Designing an antibody against an acyl carrier protein

The most distinctive residue of this site is a serine near the start of a helix, flanked by an aspartate and a leucine. The target is an acyl carrier protein from an unclassified Streptomyces, and in this family such a serine typically carries the phosphopantetheine arm.

Target sequence: MTMIANIDDLRAQIAGALEVEPEEVADEAHFTEELDFDSLMLLEVATRVEKKYGIPVDDVLVSGAQSLAELHAFVVSKTADESAA

The binder is an antibody Fv, with a heavy chain (HC) and a light chain (LC).

Starting design: VH: EVQLVESGPALVKPTQTLTLTCSFSGFSVSTSGFIMSWIRQPPGKALEWLALISDIPGLEYITYSSSLKTRLTISKDTSKSQVVLTMTNMDPVDTATYYCARNLYDKDNLSLYFDLWGRGTLVTVSS VL: QPVLTQPPSASGTPGQRVTISCSGSSSNFARLVISWYQQVPGTAPKLLIYGNSKRPSGVPDRFSGSKSATSASLAISGLQSEDEADYYCAADGRKRNYYDVFGGGTKLTVL

Predicted starting complex, target first:
Amino acid sequence: MTMIANIDDLRAQIAGALEVEPEEVADEAHFTEELDFDSLMLLEVATRVEKKYGIPVDDVLVSGAQSLAELHAFVVSKTADESAA
Amino acid sequence: EVQLVESGPALVKPTQTLTLTCSFSGFSVSTSGFIMSWIRQPPGKALEWLALISDIPGLEYITYSSSLKTRLTISKDTSKSQVVLTMTNMDPVDTATYYCARNLYDKDNLSLYFDLWGRGTLVTVSS
Amino acid sequence: QPVLTQPPSASGTPGQRVTISCSGSSSNFARLVISWYQQVPGTAPKLLIYGNSKRPSGVPDRFSGSKSATSASLAISGLQSEDEADYYCAADGRKRNYYDVFGGGTKLTVL
Repeated sequence: MTMIANIDDLRAQIAGALEVEPEEVADEAHFTEELDFDSLMLLEVATRVEKKYGIPVDDVLVSGAQSLAELHAFVVSKTADESAA
Repeated sequence: EVQLVESGPALVKPTQTLTLTCSFSGFSVSTSGFIMSWIRQPPGKALEWLALISDIPGLEYITYSSSLKTRLTISKDTSKSQVVLTMTNMDPVDTATYYCARNLYDKDNLSLYFDLWGRGTLVTVSS
Repeated sequence: QPVLTQPPSASGTPGQRVTISCSGSSSNFARLVISWYQQVPGTAPKLLIYGNSKRPSGVPDRFSGSKSATSASLAISGLQSEDEADYYCAADGRKRNYYDVFGGGTKLTVL
């Protein structure tokens, strides 16, 4: 489980969906207001998170995360909860 | 299973607003919501995508054909299991069969496709 | 905006293999994901292929799809008279390509 909490891996996933360089995705940048996400990009990001971390797409979508930092915190929280089960 | 039925007027006059309804059944078998599109086909012509609405929790959004977006409005009425398309300022060139279609998401290819289509409804705009 | 180009017609005889092409006018075609639809005259379109090459349940395996960086193809082997229909490719792509969804269609005649 050593790769689950890596914020730079999540940055790469978001950058891939936006077709930008990872350096363009600041930790606190708002997805829709600053990074120009549309809703299909959110679905792609959620799919990439499911593939890498095993978190269901639906859970990622309803998490309410609006930035890389918030998404990372959610992923860390979900993987900790599954370990405690 | 999901079934889709389009309804609306068969004939409209130029400049009138067209309102079409897509009624879907089997809504209770999908707890994650739907993605629905409208597509039209003028007689003897190719298919043309018009609009999409997503009602998946956490993925609610709407998008329109860039060429028609000023004339289109898509909405949902969940209490009636319906999606509604409104198209303003109808013209004889808008004569077409109008379809609603369900979109599904292919996780492997990160893409949408149209898995289920309604039977279509012909709308004729008088000259 | 990319435009999906299909031959307006194709033909074959029963038992033959027929291919229908779908190509893009821009360098972004490689990033598109293609689906294929069959439309028997007077009926609604029906899904044949999605995700470039995946076949949904209920579609015979004589229908197959493939895609390269510059084109996509629908292949119909063991051609049957009921395969006479119009065939459309459709693309789903990233944000800027979403709205060029359908090709112009190909009318397949079975001789």

Every structure and outcome here comes from a prediction model, and nothing has been measured at the bench. Numbering is sequential along each chain and follows no antibody scheme. Binder residues carry HC or LC, and unprefixed residues belong to the target.

The serine is S39. Near it lie the hydrophobic L40, M41, L42, L43 and L61, with the acidic E19, D36, E44 and E50 around them. Each round alters the running best, initially the starting design, and is compared with it.

Round 1. HC Y105F/K107L alters CDR-H3, where the tyrosine packs on L43 and hydrogen-bonds to T47, and the lysine lies against T47 and V57 while pairing with E50. Predicted affinity decreases sharply, and the pair is dropped. The model cannot place the variant with confidence. Removing both a hydroxyl and a charge probably costs the loop its polar anchors, though their shares cannot be separated.

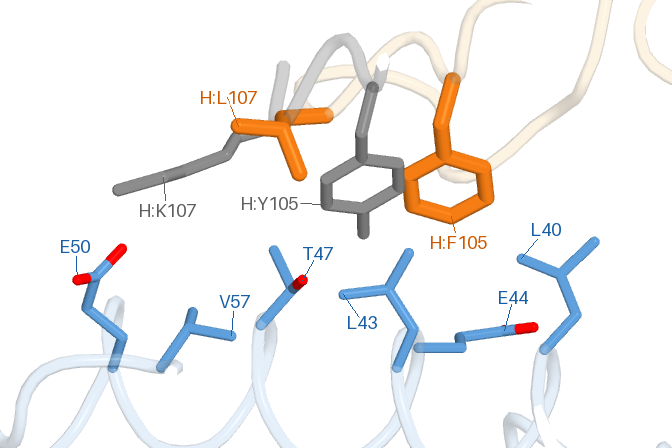
HC Y105F/K107L near L43, T47, E50 and V57, with old side chains gray, new ones orange and target residues blue. Here and below, any dashes link polar atoms that lie close in one sampled model; only those that persist from model to model count as bonds in the text.

Round 2. HC Y105G/L110R replaces the same tyrosine and a CDR-H3 leucine resting on E44 and T47. The change is predicted to destabilize the complex severely, so the starting design stays. No reliable pose emerges. Glycine offers nothing to cover L43, and arginine puts a charge where a nonpolar side chain sat; either could be responsible.

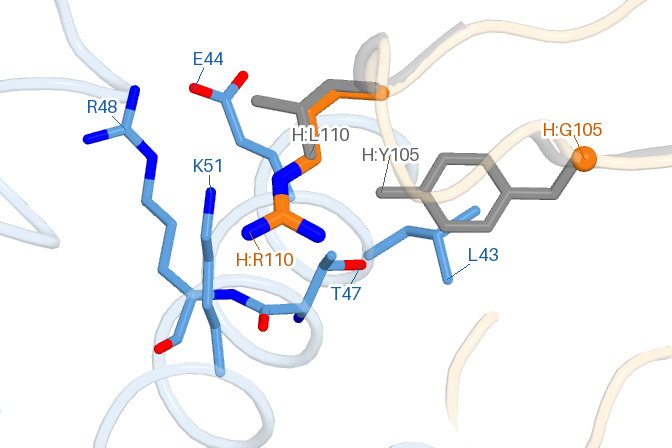
HC Y105G/L110R laid onto the earlier pose, beside L43, E44 and T47.

Round 3. HC L59R replaces a CDR-H2 leucine that touches S39, L42, L43 and L61. This is expected to hurt, and it is not kept. The arginine retains L42 and hydrogen-bonds to the backbone of A65, but the pose shifts and HC Y105 loses its bond to T47. At E44, LC K95 takes over the salt bridge from LC R94. A charged side chain seems a poor exchange for leucine on this greasy patch.

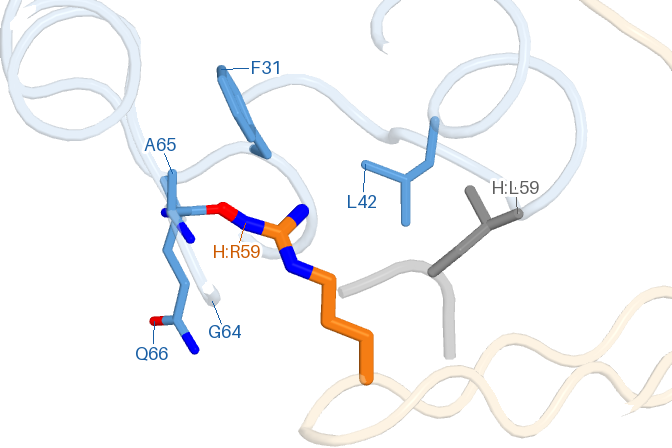
HC L59R near L42, A65 and Q66, with the old binder laid onto the new pose.

Round 4. HC Y105E comes with LC R31S, replacing the tyrosine on L43 and T47 and a CDR-L1 arginine paired with E19. Predicted affinity is far lower, and both are discarded. The binding pose is uncertain. Adding a negative charge while removing a positive one plausibly suits this acidic target badly, quite apart from the missing ring.

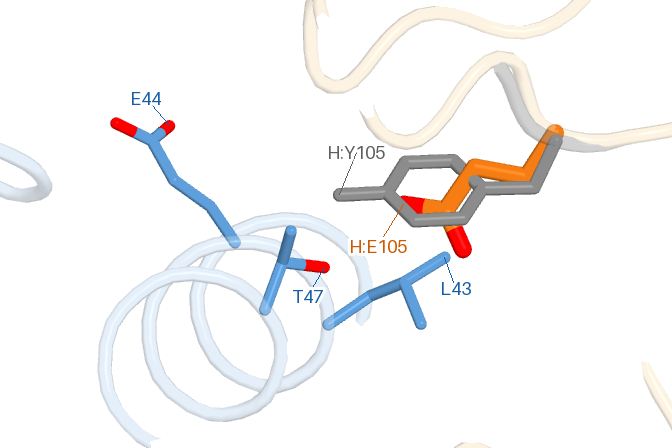
HC Y105E laid onto the earlier pose, near L43, E44 and T47.

Round 5. HC Y61A/Y105H replaces two tyrosines, one in CDR-H2 touching S39 and the other at L43 and T47. The pair is predicted to weaken binding greatly and goes no further. The model finds no dependable arrangement. Histidine may be too short to reproduce the hydroxyl's bond, and alanine removes a ring altogether, so two explanations remain open.

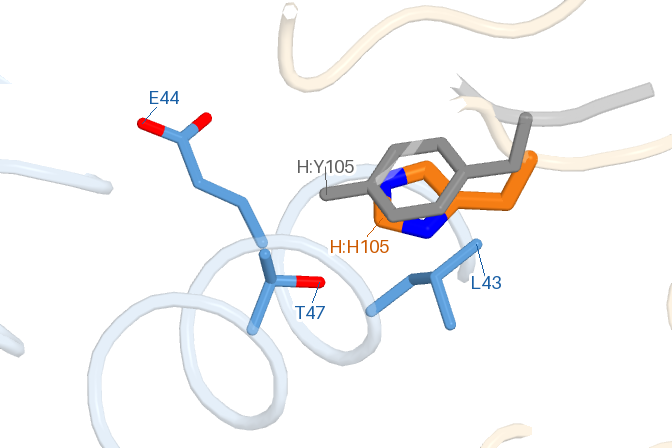
HC Y105H beside L43, E44 and T47.

Round 6. HC K107N is combined with LC R94K. The lysine contacts T47, V57 and E50; the CDR-L3 arginine bridges E19 and E44, close to the like-charged R48. A large drop in predicted affinity leaves the starting design in place. No pose can be trusted here either. Asparagine cannot form a salt bridge, and lysine may span two glutamates less well than arginine's broad tip.

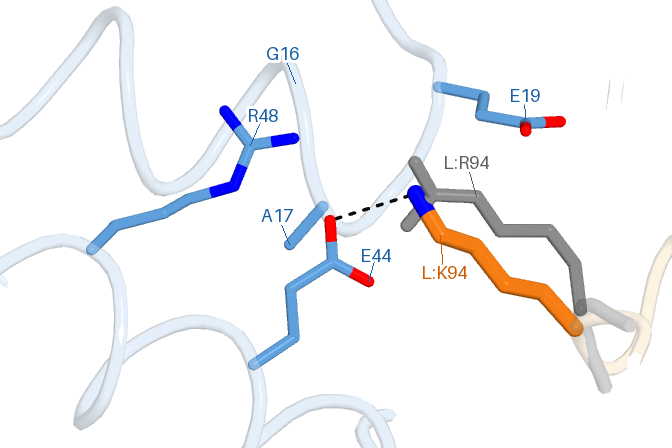
LC R94K near E19, E44 and R48.

Round 7. HC I56F replaces a CDR-H2 isoleucine that only grazes L61. Predicted affinity increases, and this variant becomes the running best. The phenylalanine packs against L42, L43 and L61, probably filling space that isoleucine leaves open. The pose shifts: HC S54 gains a hydrogen bond to S39, HC Y61 reaches F37 and HC S32 meets D58, while HC L59 leaves L43 and L61.

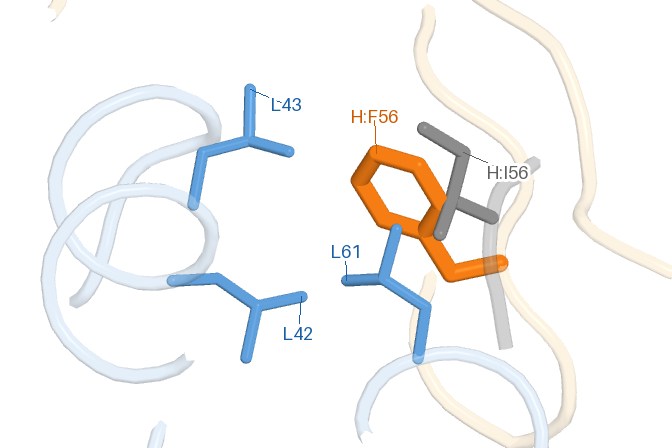
HC I56F among L42, L43 and L61, with the old binder laid onto the new pose.

Round 8. HC K107R accompanies LC G93Y/R96K in CDR-L3. The lysine pairs with E50, the glycine skims L40, and the arginine has no stable partner. Together they are expected to hurt considerably, and none is retained. HC R107 preserves the salt bridge and adds contacts with T47 and K51, but the new LC residues hardly engage. The pose moves, breaking the HC S54 bond to S39 and separating HC F56 from L42, which may outweigh the gains.

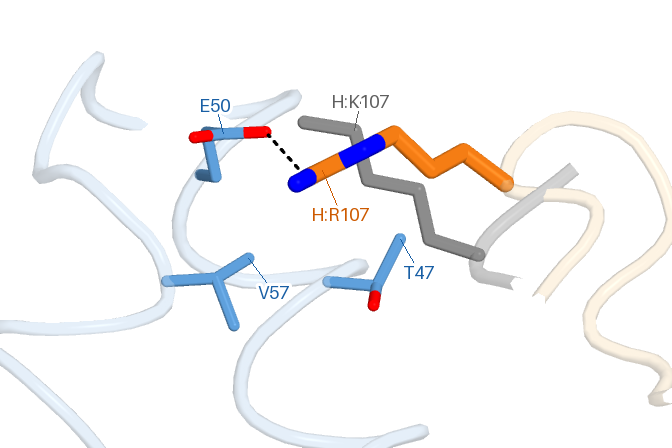
HC K107R beside T47, E50 and V57.

Round 9. HC S32T adds a methyl group to a CDR-H1 serine lying against D58. Predicted affinity is lower, so the serine stays. The threonine leaves D58 and merely brushes V62. That lost contact may matter in this design, but so small a change offers little explanation.

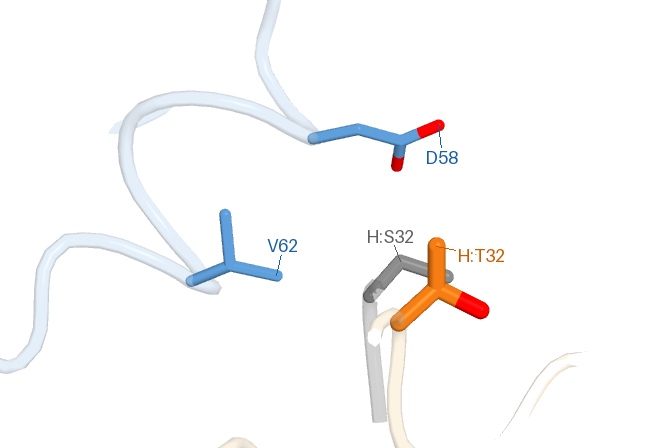
HC S32T near D58 and V62.

Round 10. HC T31A/I35M/L59I changes two CDR-H1 residues that lightly touch V62 and L43, respectively, and the CDR-H2 leucine now resting on the target's T32 and L42. The combination is predicted to stabilize the complex, and all three carry forward. The alanine still only brushes V62, the methionine packs on L43, and the isoleucine meets G64 and Q66. LC K95 also gains a salt bridge with D36. Methionine's longer reach may help, but no replacement can be credited individually.

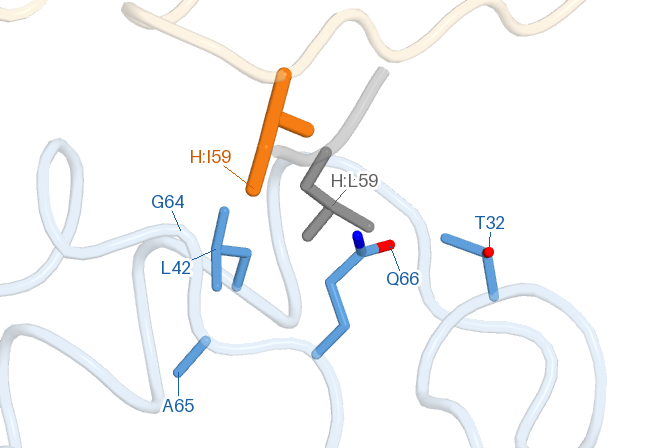
HC L59I near the target's T32, L42, G64 and Q66.

Round 11. HC Y61R replaces a tyrosine now spread across the target's T32, F37, D38, S39 and L42. Predicted affinity falls steeply, and the tyrosine is kept. Arginine retains T32 and L42 and hydrogen-bonds to the backbone of F37, but no longer packs on F37, D38 or S39. LC K95 also loses its bridge to D36. A broad ring apparently suits this surface better than a flexible cation, despite the nearby aspartates.

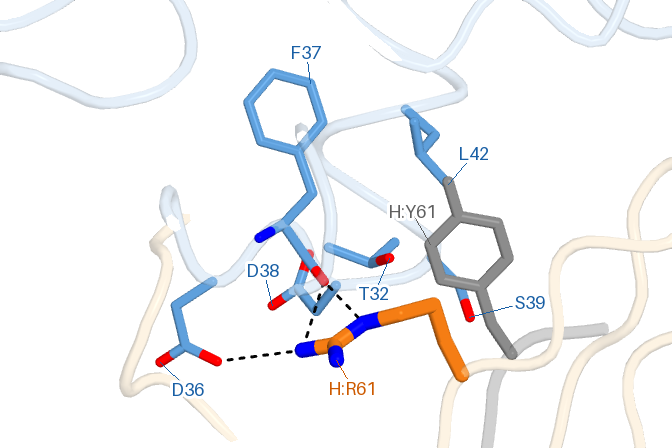
HC Y61R beside the target's T32, F37, D38, S39 and L42.

Round 12. HC S54F joins LC D92E/K95R. The CDR-H2 serine hydrogen-bonds to S39; in CDR-L3, the aspartate grazes L40, and the lysine pairs with D36 and touches M41. This set is predicted to weaken binding markedly and is set aside. HC F54 packs on S39, L42 and L43, while HC F56 loses S39 and L42 and HC M35 loses L43, suggesting that the new ring crowds its neighbors. LC E92 makes no lasting contact, and LC R95 turns to E19 and E44, near the repelling R48. Any of these could contribute.

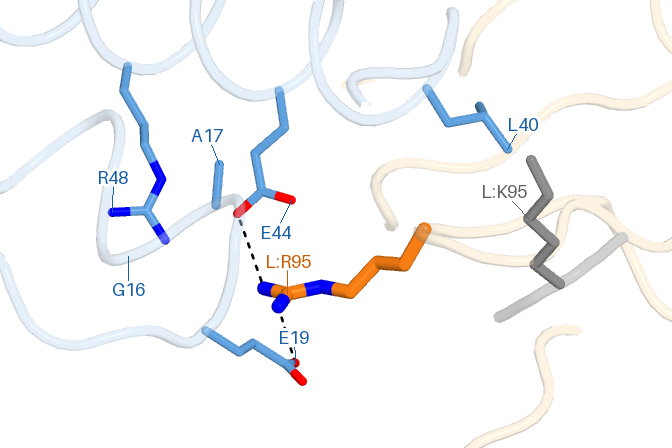
LC K95R near E19, E44 and R48, with the old binder laid onto the new pose.

Round 13. HC Y105P/K107R comes with LC D92L. The tyrosine now packs on L40 and L43 and hydrogen-bonds to T47 and the L43 backbone; the lysine pairs with E50, and the aspartate skims L40. The trio is expected to hurt badly, leaving the running best unchanged. The model cannot settle on a pose. Proline lacks both ring reach and hydroxyl and constrains the loop, making it a likely but unproven cause.

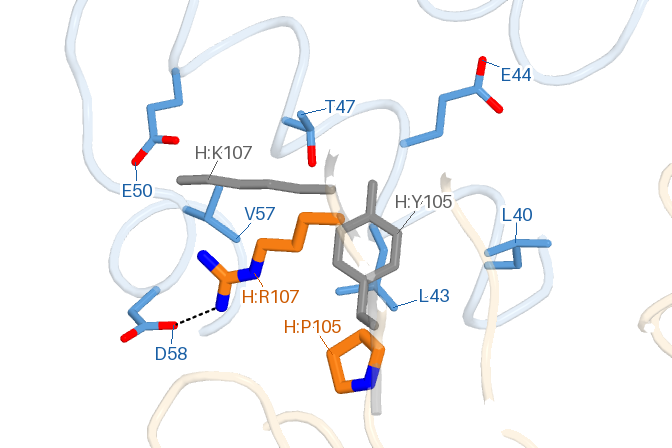
HC Y105P/K107R near L40, L43, T47 and E50.

Round 14. HC P57G/G58I changes adjacent CDR-H2 residues: a proline against V62 and a glycine with no regular target contact. The pair is predicted to strengthen binding and enters the running best. HC G57 gives up V62, while HC I58 packs on G64. A target glycine leaves room for a bulky partner, and moving the loop's own glycine may ease the approach, though neither replacement is tested alone.

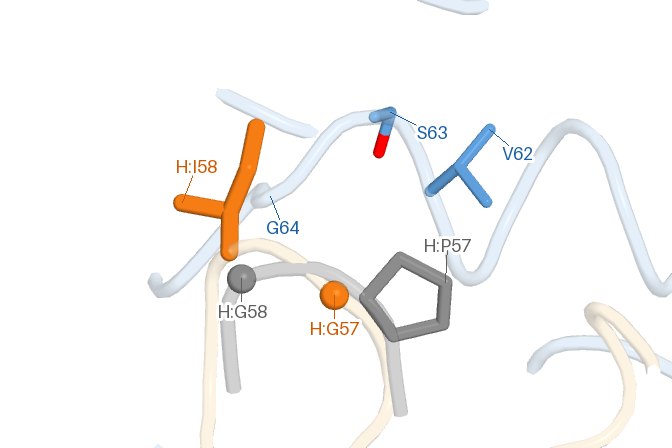
HC P57G/G58I beside V62, S63 and G64.

Round 15. HC S32T is tried on the present design, where the serine hydrogen-bonds to D58 through its own backbone. Predicted affinity is essentially unchanged, and the serine remains. The threonine packs on V62 instead, perhaps offsetting the lost bond. Set beside round 9, this suggests that a replacement's effect depends on its surroundings.

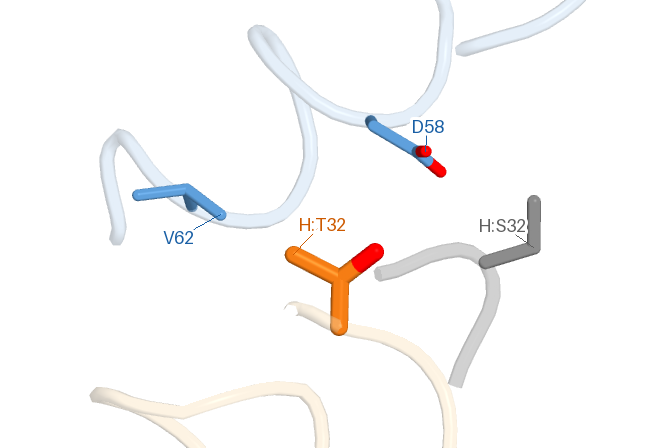
HC S32T near D58 and V62, with the old binder laid onto the new pose.

Round 16. HC F56I restores the starting residue in place of the ring contacting S39, L42, L43 and L61. The reversal is predicted to destabilize the complex substantially and is not adopted. Isoleucine still touches all the leucines but loses S39, while HC I59 leaves G64 and HC K107 leaves T47. With round 7, this suggests that the larger ring both fills the patch and helps seat the other contacts.

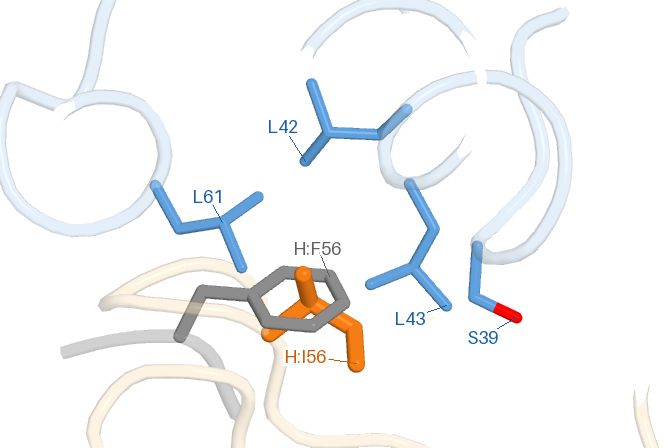
HC F56I among S39, L42, L43 and L61.

Round 17. HC Y105N is combined with LC R31Y/R96S. The tyrosine engages L40, L43 and T47, and LC R31 pairs with E19. LC R96 now packs on L18 and M41 and hydrogen-bonds to the L18 backbone. Predicted affinity is much lower, so all three are dropped. No convincing pose is found. Losing a ring and two positive charges probably loosens the hold of both chains.

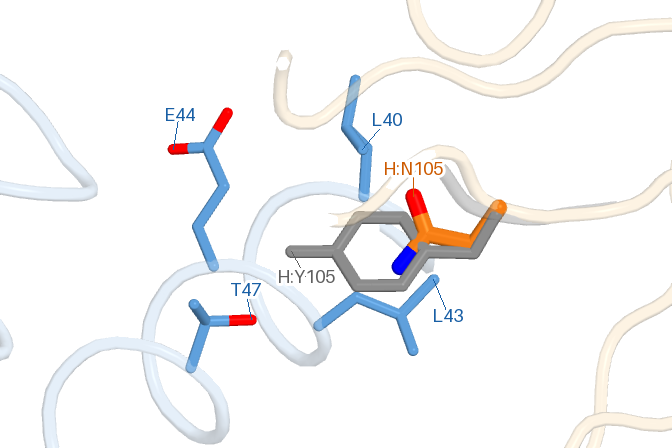
HC Y105N laid onto the earlier pose, near L40, L43 and T47.

Round 18. HC S32F puts a ring in place of the serine whose backbone bonds to D58. It is expected neither to help nor to hurt appreciably, and the running best stands. The phenylalanine finds no consistent partner, and LC R96 loses its bond to L18. The contacts do not explain why these losses cost so little, though the position may simply be peripheral.

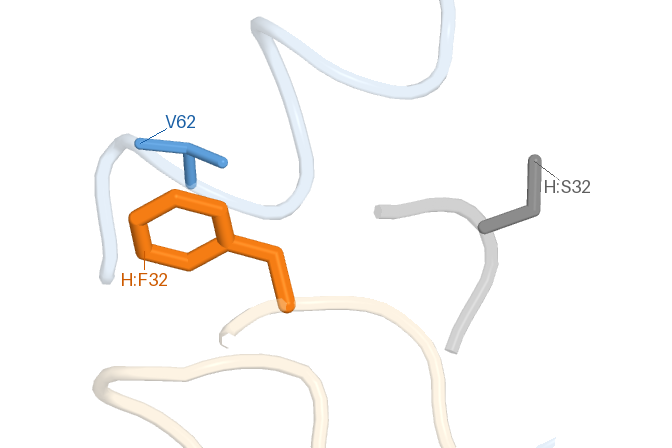
HC S32F near V62, with the old binder laid onto the new pose.

The best design overall is that of round 14, carrying HC T31A/I35M/I56F/P57G/G58I/L59I and the original LC. Its predicted affinity is far higher than at the start, and its interface is modelled with confidence.

Final design: VH: EVQLVESGPALVKPTQTLTLTCSFSGFSVSASGFMMSWIRQPPGKALEWLALISDFGIIEYITYSSSLKTRLTISKDTSKSQVVLTMTNMDPVDTATYYCARNLYDKDNLSLYFDLWGRGTLVTVSS VL: QPVLTQPPSASGTPGQRVTISCSGSSSNFARLVISWYQQVPGTAPKLLIYGNSKRPSGVPDRFSGSKSATSASLAISGLQSEDEADYYCAADGRKRNYYDVFGGGTKLTVL

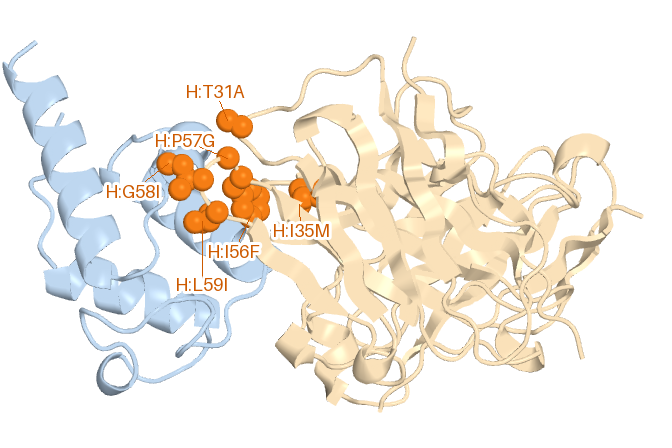
The final complex, with the target pale blue, the binder pale orange and side chains that differ from the start shown as orange spheres.

At the center of this site, the predictions favor aromatic side chains. Phenylalanine at HC 56 covers L42, L43 and L61, and tyrosine at HC 61 lies across the stretch around F37 and S39; single replacements support both. Tyrosine at HC 105 joins packing on L40 and L43 to a hydrogen bond with T47. Every variant lacking it loses a dependable pose, although each also carries other changes.

Around these rings, the favored design has a small polar serine at HC 54 facing S39, and nonpolar residues elsewhere: HC M35 on L43, HC I58 and HC I59 by G64, HC L110 on E44 and T47, and HC L112 on L40. Positive charges meet the acidic rim, with HC K107 at E50, LC R31 at E19, LC R94 at E44 and LC K95 at D36, while LC R96 rests on L18 and M41. Support for these choices comes mostly from grouped replacements or from contacts alone.

The predictions argue against shrinking HC F56 or putting arginine at HC 59 or HC 61. More tentatively, they disfavor replacing HC Y105, adding bulk at HC 54 and disturbing the rim's charges, even by exchanging lysine and arginine. Neither enlargement tried at HC 32 offers a predicted gain.